The starting design was a 93-residue helical minibinder set against a bacterial methylated-DNA--[protein]-cysteine S-methyltransferase, a DNA repair enzyme. All structures and effects on binding described here came from a structure prediction model, not from experiments.

Target sequence: MSETFGERVYWLVAQIPFGQVASYGQLALLAGSPGASRAVGNLMRNSLGRAVAWHRVINSRGGISSKGDFERAELQRMLLEGEGVEFNRRGLCSLERFGWNPEAFSWES

Starting binder: QSLREYAIIKSTQKLFEELSPEDRKKILLAVLGYNPNFSEEIKKKLKEALKSGDPKEQFEAIVEAVKDPDSENFFKALKKFIERLLKRKKKKQ

In silico complex, binder last:
Amino acid sequence: MSETFGERVYWLVAQIPFGQVASYGQLALLAGSPGASRAVGNLMRNSLGRAVAWHRVINSRGGISSKGDFERAELQRMLLEGEGVEFNRRGLCSLERFGWNPEAFSWES
Amino acid sequence: QSLREYAIIKSTQKLFEELSPEDRKKILLAVLGYNPNFSEEIKKKLKEALKSGDPKEQFEAIVEAVKDPDSENFFKALKKFIERLLKRKKKKQ
Repeated sequence: MSETFGERVYWLVAQIPFGQVASYGQLALLAGSPGASRAVGNLMRNSLGRAVAWHRVINSRGGISSKGDFERAELQRMLLEGEGVEFNRRGLCSLERFGWNPEAFSWES
Repeated sequence: QSLREYAIIKSTQKLFEELSPEDRKKILLAVLGYNPNFSEEIKKKLKEALKSGDPKEQFEAIVEAVKDPDSENFFKALKKFIERLLKRKKKKQ
């Protein structure tokens, strides 16, 4: 019996380690629906108040999308900075330094 | 180290208590997602603090939830966030 796409995405987000980040496209691919990055974004936007590490999900450039919700973007940045993630002057974090590498995880499962 | 962390937490608490109930609620809701593996005790304390609306109880729940691993970084970031919120609120008045 298979989980729903949303259930797979939530499970994957729970695997992102403290102080690391994943992109929307990365999660869509891992959840089995490449190209569904917008659907991942919607799931994360609807996660406030749930026990979901939505703040660890960012765009593929290492940035936080505001999409007209400036306060949510500032909150997300606060949470990530609290985990030690660093952002440059353009508002981007280094995916080399902070990007989640699920290949190591995949080898364990 | 511990004195610096204490000073940051104390100053952050003072600013947190100046926030509107709505802004405090947003912070508490965000903290619930901070660690999906919070113990049931931590989740319960956060949810009870949301329900009570008491700023001191709310801040105490945050401190307990994020004391491990690196709470200093968290409270530095939270303080900066609150300062920006409070400045924006004063400009509207």

The binder sat on the target mainly through its second and fifth helices. On helix 2, Leu29 and Leu32 lay against the target loop around Gly49, while Tyr34 nestled against the target's Phe18, Leu79 and Glu83 and hydrogen-bonded through its backbone to Arg56. On helix 5, Phe74, Ala77, Leu78 and Phe81 gathered around the target's Met78. Binder residues Lys26, Lys80, Arg84 and Arg88 formed salt bridges with an acidic stretch of the target made up of Glu71, Glu74 and Glu81. Each candidate was compared with its parent, the best design at that point.

The first candidate, p.Leu32Asp, scored below the parent in predicted binding. Leu32 had rested on the target's Gly49, whereas aspartate found no lasting partner, and the binder's Leu29 lost its contact with that glycine too. A short, charged side chain was probably a poor cover for this loop.

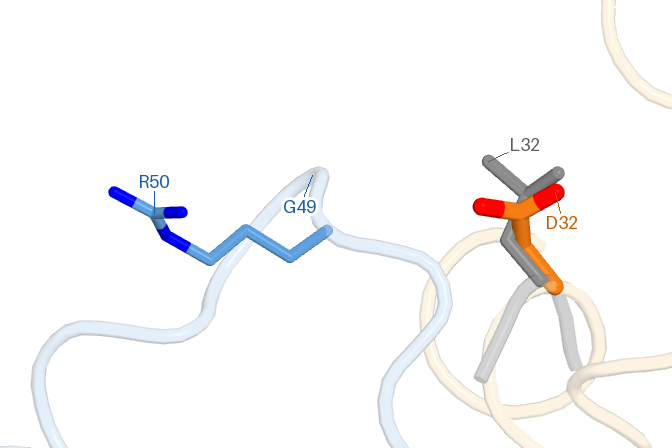
The p.Leu32Asp site, with the old side chain in gray, the new one in orange and target residues Gly49 and Arg50 in blue. Here and below, any dashes link polar atoms that lie close in one sampled model; only those that persist from model to model count as bonds in the text.

With p.Ala30Thr/p.Pro36Val, predicted binding was far weaker. Ala30 had grazed the target's Leu48, Trp54, Leu75 and Leu79, and Pro36 had lain against its Ala53, but the candidate could not be placed reliably. Threonine may have crowded the interface, or valine may have loosened the binder's loop; the two effects could not be separated.

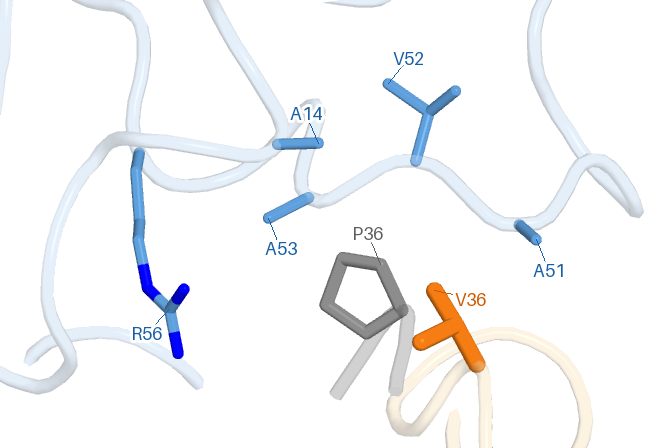
The p.Pro36Val replacement with target residues including Ala51, Val52 and Ala53.

The p.Gln58Leu/p.Lys89Arg candidate was expected to be a stronger binder and became the parent. Position 58, on helix 4, made no sustained target contact before or after. On helix 5, Lys89 had also been unpaired, but Arg89 formed a salt bridge with the target's Glu71. Arginine's long reach and broad charged group offered a plausible explanation, although neither replacement was tried alone.

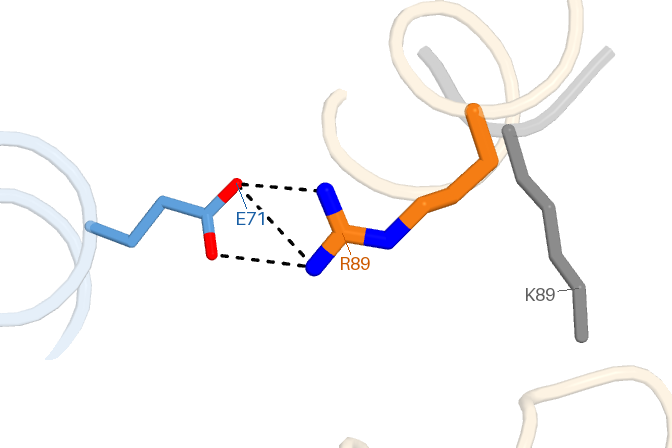
The p.Lys89Arg replacement beside the target's Glu71.

Predicted affinity was essentially unchanged by p.Asp70Asn, so the parent stayed. In this binder loop, aspartate had skimmed the target's Gly82, while asparagine leaned on its Phe18. Removing the charge and gaining that contact brought no evident advantage.

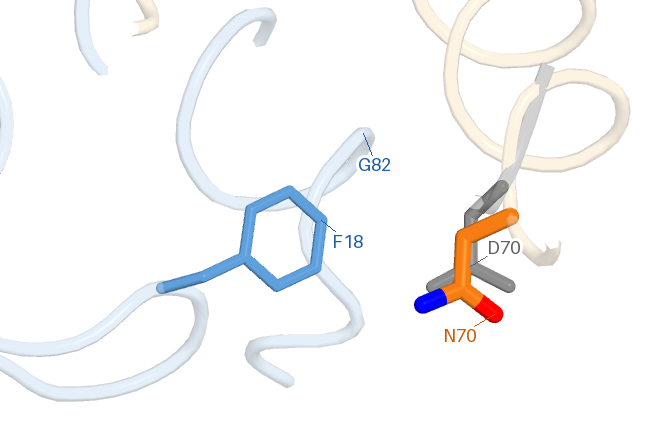
Binder replacement p.Asp70Asn with Phe18 and Gly82 of the target.

For p.Ala30Ser/p.Gly33Glu, predicted affinity was much lower. Ala30, which in this parent pressed against the target's Leu75, gave way to a serine that only brushed Leu75 and Leu79. Gly33 had shared a main-chain hydrogen bond with the target's Arg50; glutamate instead touched and hydrogen-bonded to its Trp54. The binder's Pro36 picked up target Ala51, but Leu29 lost its packing against target Leu48 and Gly49, along with the parent's backbone bond to Gly49. The added side chain at 33 may have pushed the loop away.

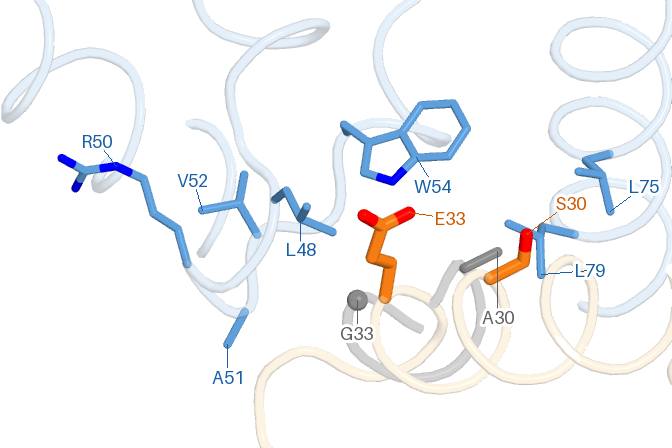
The p.Ala30Ser/p.Gly33Glu pair with target residues including Arg50, Trp54, Leu75 and Leu79.

On its own, p.Gly33Asn weakened predicted binding. Asparagine also settled against the target's Trp54 at the expense of the Arg50 hydrogen bond, and the binder's Leu29 again came off the loop. Seeing this with both a neutral and a charged residue suggested that glycine's lack of a side chain was what let the backbones meet.

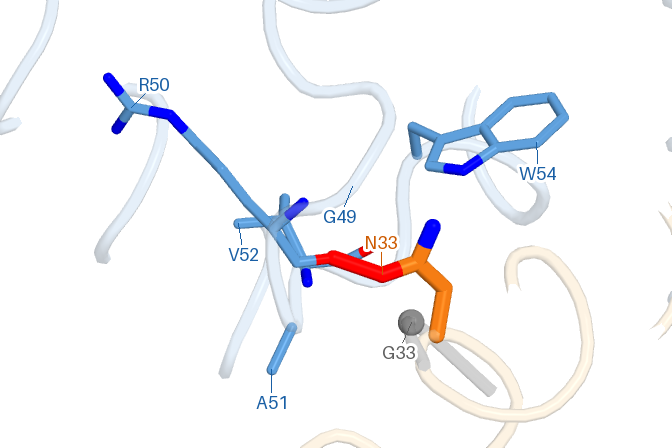
The p.Gly33Asn site with target residues Gly49 to Val52 and Trp54.

The candidate carrying p.Leu32Ser was expected to be a weaker binder than the parent. Serine gave up leucine's contact with target Gly49 and only skimmed Arg50 and Ala51, while binder residues Leu29 and Gly33 lost their backbone bonds to that loop. As with aspartate, the likely problem was the loss of nonpolar bulk that helped seat the neighbouring residues.

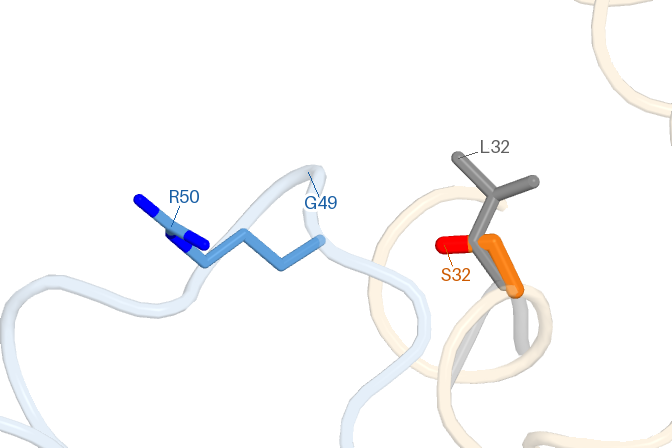
The p.Leu32Ser replacement next to the target's Gly49 and Arg50.

Combining p.Leu29Thr/p.Arg88Phe gave a design that scored far below the parent in modelled binding. Thr29 still reached the target's Leu48 but not Gly49, and binder residues Leu32 and Gly33 lost their hold on the loop. Arg88 had lain against target Phe70 and paired with Glu71 and Glu74, whereas phenylalanine held no persistent contact. Both helices were affected, so neither replacement could take the blame alone.

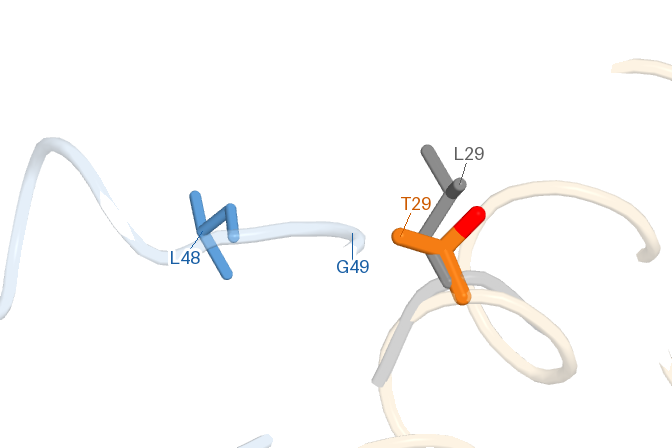
The p.Leu29Thr site with Leu48 and Gly49 of the target.

Predicted affinity was lower with p.Leu85Arg. Leucine had made only glancing contact with the target's Glu71, and arginine did no more with Glu71 and Glu74. Meanwhile, the binder's Arg88 and Arg89 lost their salt bridges to Glu71. Another positive charge in this cluster may have disturbed the arginines already well placed there.

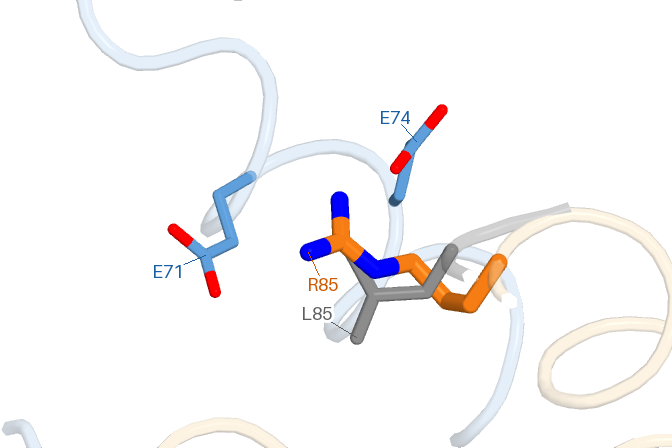
Binder replacement p.Leu85Arg with target residues Glu71 and Glu74.

The p.Phe74His replacement made predicted binding much weaker. In this parent, Phe74 lightly touched the target's Met78, Leu79 and Gly82; histidine lay against Phe18 and Gly82. Across the binder, Leu29, Gly33 and Tyr34 all lost backbone hydrogen bonds to the target. The smaller, more polar ring perhaps changed how helix 2 was supported.

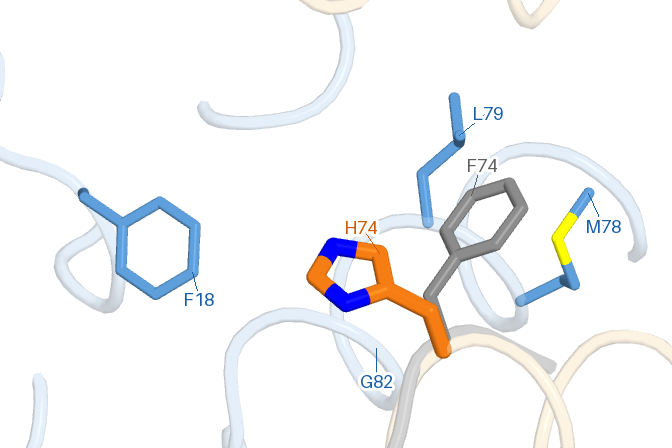
The p.Phe74His site among target residues Phe18, Met78, Leu79 and Gly82.

With p.Tyr34Met, the design was expected to be a weaker binder. Methionine kept the backbone bond to the target's Arg56 and the contact with Leu79, but not those with Phe18 and Glu83. The binder's Leu29 and Gly33 also lost their hydrogen bonds to the target loop. A flexible chain apparently could not fill the space as the broad aromatic ring had.

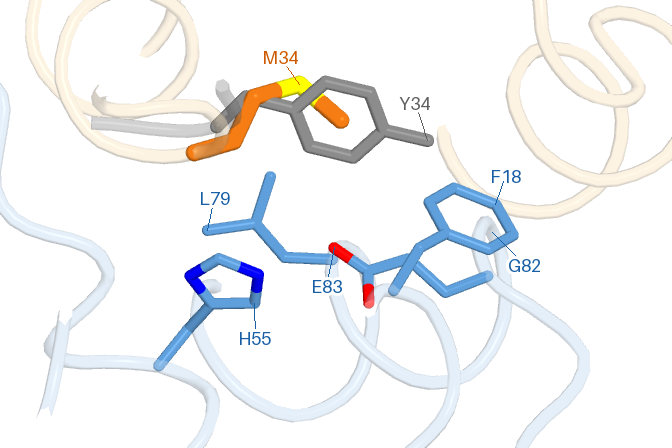
The p.Tyr34Met replacement with target residues including Phe18, Leu79 and Glu83.

Next, p.Ile27Val scored far below the parent in predicted binding. Ile27, on helix 2, had only grazed the target's Leu75, yet shortening it by one carbon left the complex without a dependable arrangement. The contacts did not explain this, though a role in the binder's own packing was possible.

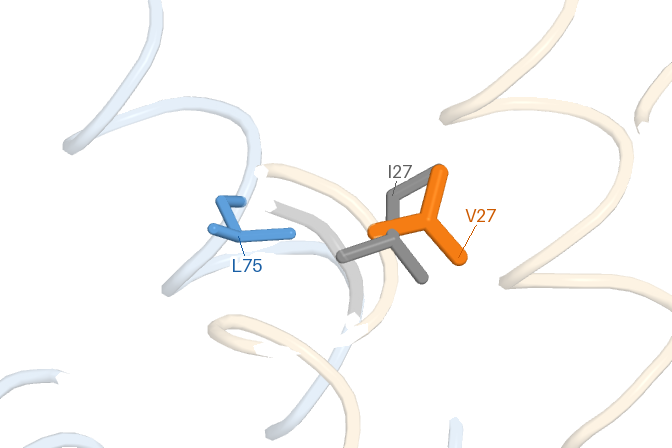
The p.Ile27Val variant laid onto the parent's pose, with the target's Leu75.

Predicted binding was far weaker for p.Tyr34Asn/p.Arg88His. Asn34 hydrogen-bonded to the target's His55 and still touched Leu79, but lost Phe18, Glu83 and the bond to Arg56. His88 stayed against target Phe70 without the salt bridges to Glu71 and Glu74, as would suit a shorter, mostly neutral residue. The binder's Leu29 also left the loop, and its Arg84 came near the like-charged target Arg77. Either replacement could have contributed.

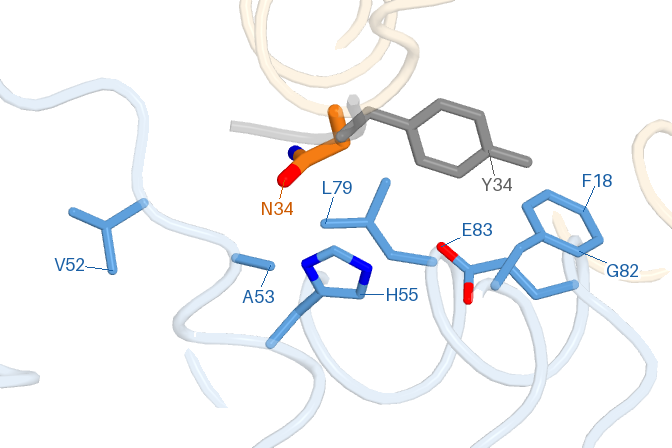
The p.Tyr34Asn site with target residues including Phe18, His55, Leu79 and Glu83.

For p.Ala30Gly, predicted affinity was higher, and this candidate became the parent. Alanine had pressed on the target's Leu75, whereas glycine sat lightly against Leu48, Trp54, Leu75 and Leu79. Glycine usually costs a helix some stability, but removing the methyl group may have let helix 2 fit more comfortably against this nonpolar patch.

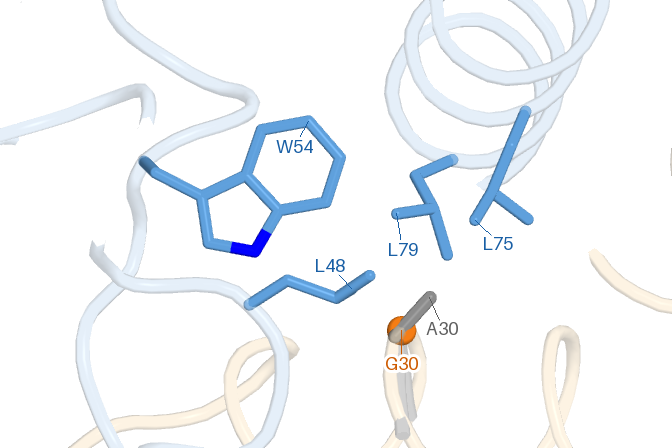
Binder replacement p.Ala30Gly with target residues Leu48, Trp54, Leu75 and Leu79.

Against that parent, p.Leu29Met/p.Arg89His had weaker predicted binding. Methionine preserved the packing against the target's Leu48 and Gly49 and made a backbone bond to Gly49, which the new parent lacked. His89, however, no longer paired with target Glu71. The lost salt bridge was the likelier cause, in keeping with the earlier gain when Arg89 arrived, but it was not isolated.

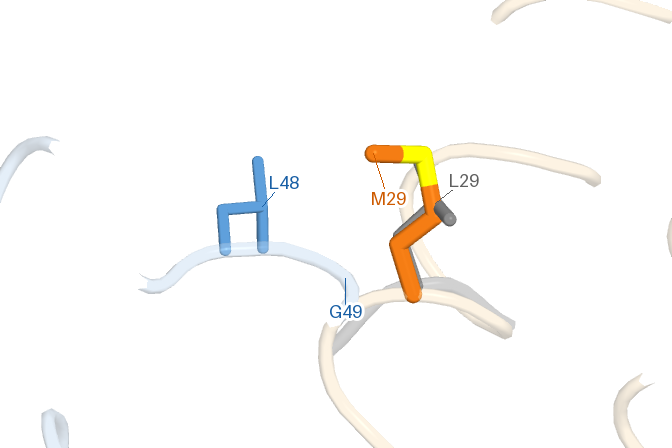
The p.Leu29Met replacement beside the target's Leu48 and Gly49.

The p.Leu29Phe/p.Asn73Phe candidate was expected to be a much weaker binder. Each ring kept its predecessor's target partners, Leu48 and Gly49 for position 29 and Gly82 for position 73, while the binder's Phe74 lost contact with target Met78. Extra bulk may have shifted the fit, but so small a change in contacts hardly accounted for the drop.

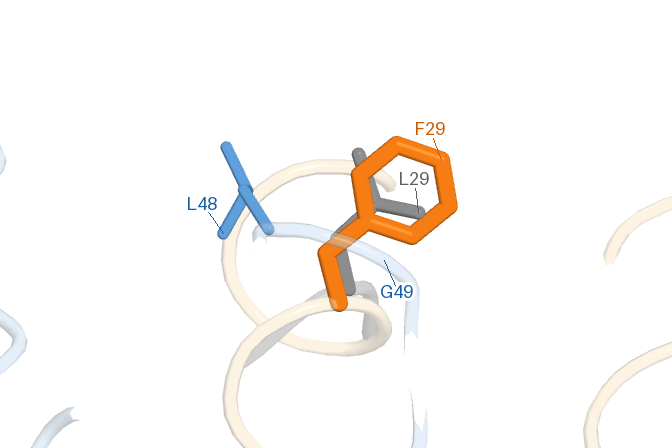
The p.Leu29Phe site with target residues Leu48 and Gly49.

With p.Tyr34His/p.Phe81Lys, predicted affinity was far lower, and no trustworthy bound structure emerged. In this parent, Tyr34 had added a hydrogen bond to the backbone of target Gly82, while Phe81 lay across the target's Glu74, Leu75 and Met78. Shrinking one ring and swapping the other for a charge plausibly undermined both helices, though their shares were unknown.

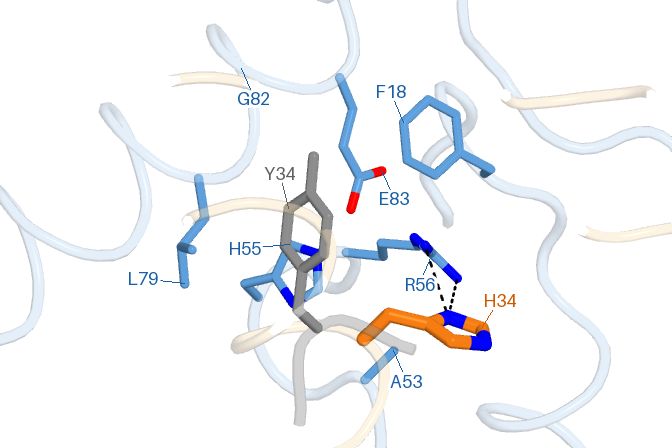
The p.Tyr34His replacement with target residues including Phe18, Arg56, Leu79 and Gly82.

The best design overall carried p.Ala30Gly/p.Gln58Leu/p.Lys89Arg, and its predicted binding was far stronger than that of the start, with a confidently modelled interface.

Final binder: QSLREYAIIKSTQKLFEELSPEDRKKILLGVLGYNPNFSEEIKKKLKEALKSGDPKELFEAIVEAVKDPDSENFFKALKKFIERLLKRRKKKQ

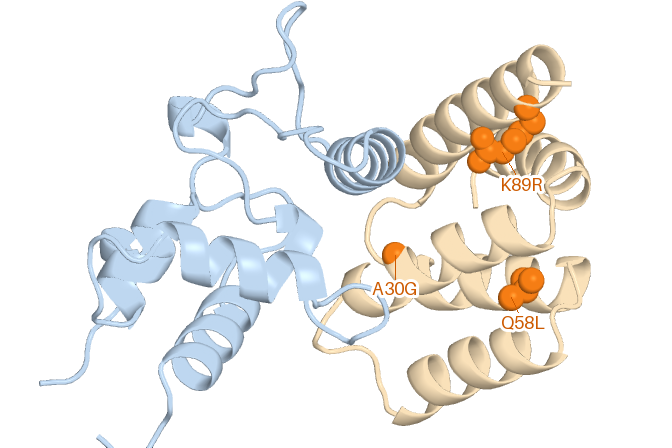
The whole final complex, with the target in pale blue, the binder in pale orange and side chains that differ from the start as orange spheres.

Taken together, the predictions favored a binder whose helix 2 lay close against the target's Leu48 to Arg50 loop, with leucine at 29 and 32, glycine at 30 and 33, and tyrosine at 34 spanning the target's Phe18, Leu79 and Glu83. On helix 5, the preferred design kept Phe74, Ala77, Leu78 and Phe81 as a nonpolar cluster around target Met78, and used arginines at 84, 88 and 89 to meet target Glu71 and Glu74. Support for positions 29, 81, 88 and 89 came only from paired replacements, and for 77, 78 and 84 only from contacts.

The predictions disfavored small polar residues at binder position 32, the side chains tried at 33, loss of the tyrosine at 34, and an extra arginine at 85, despite the acidic surface opposite. They also favored leaving Ile27 and Phe74 alone, since modest changes at these lightly contacting positions carried a large computed cost.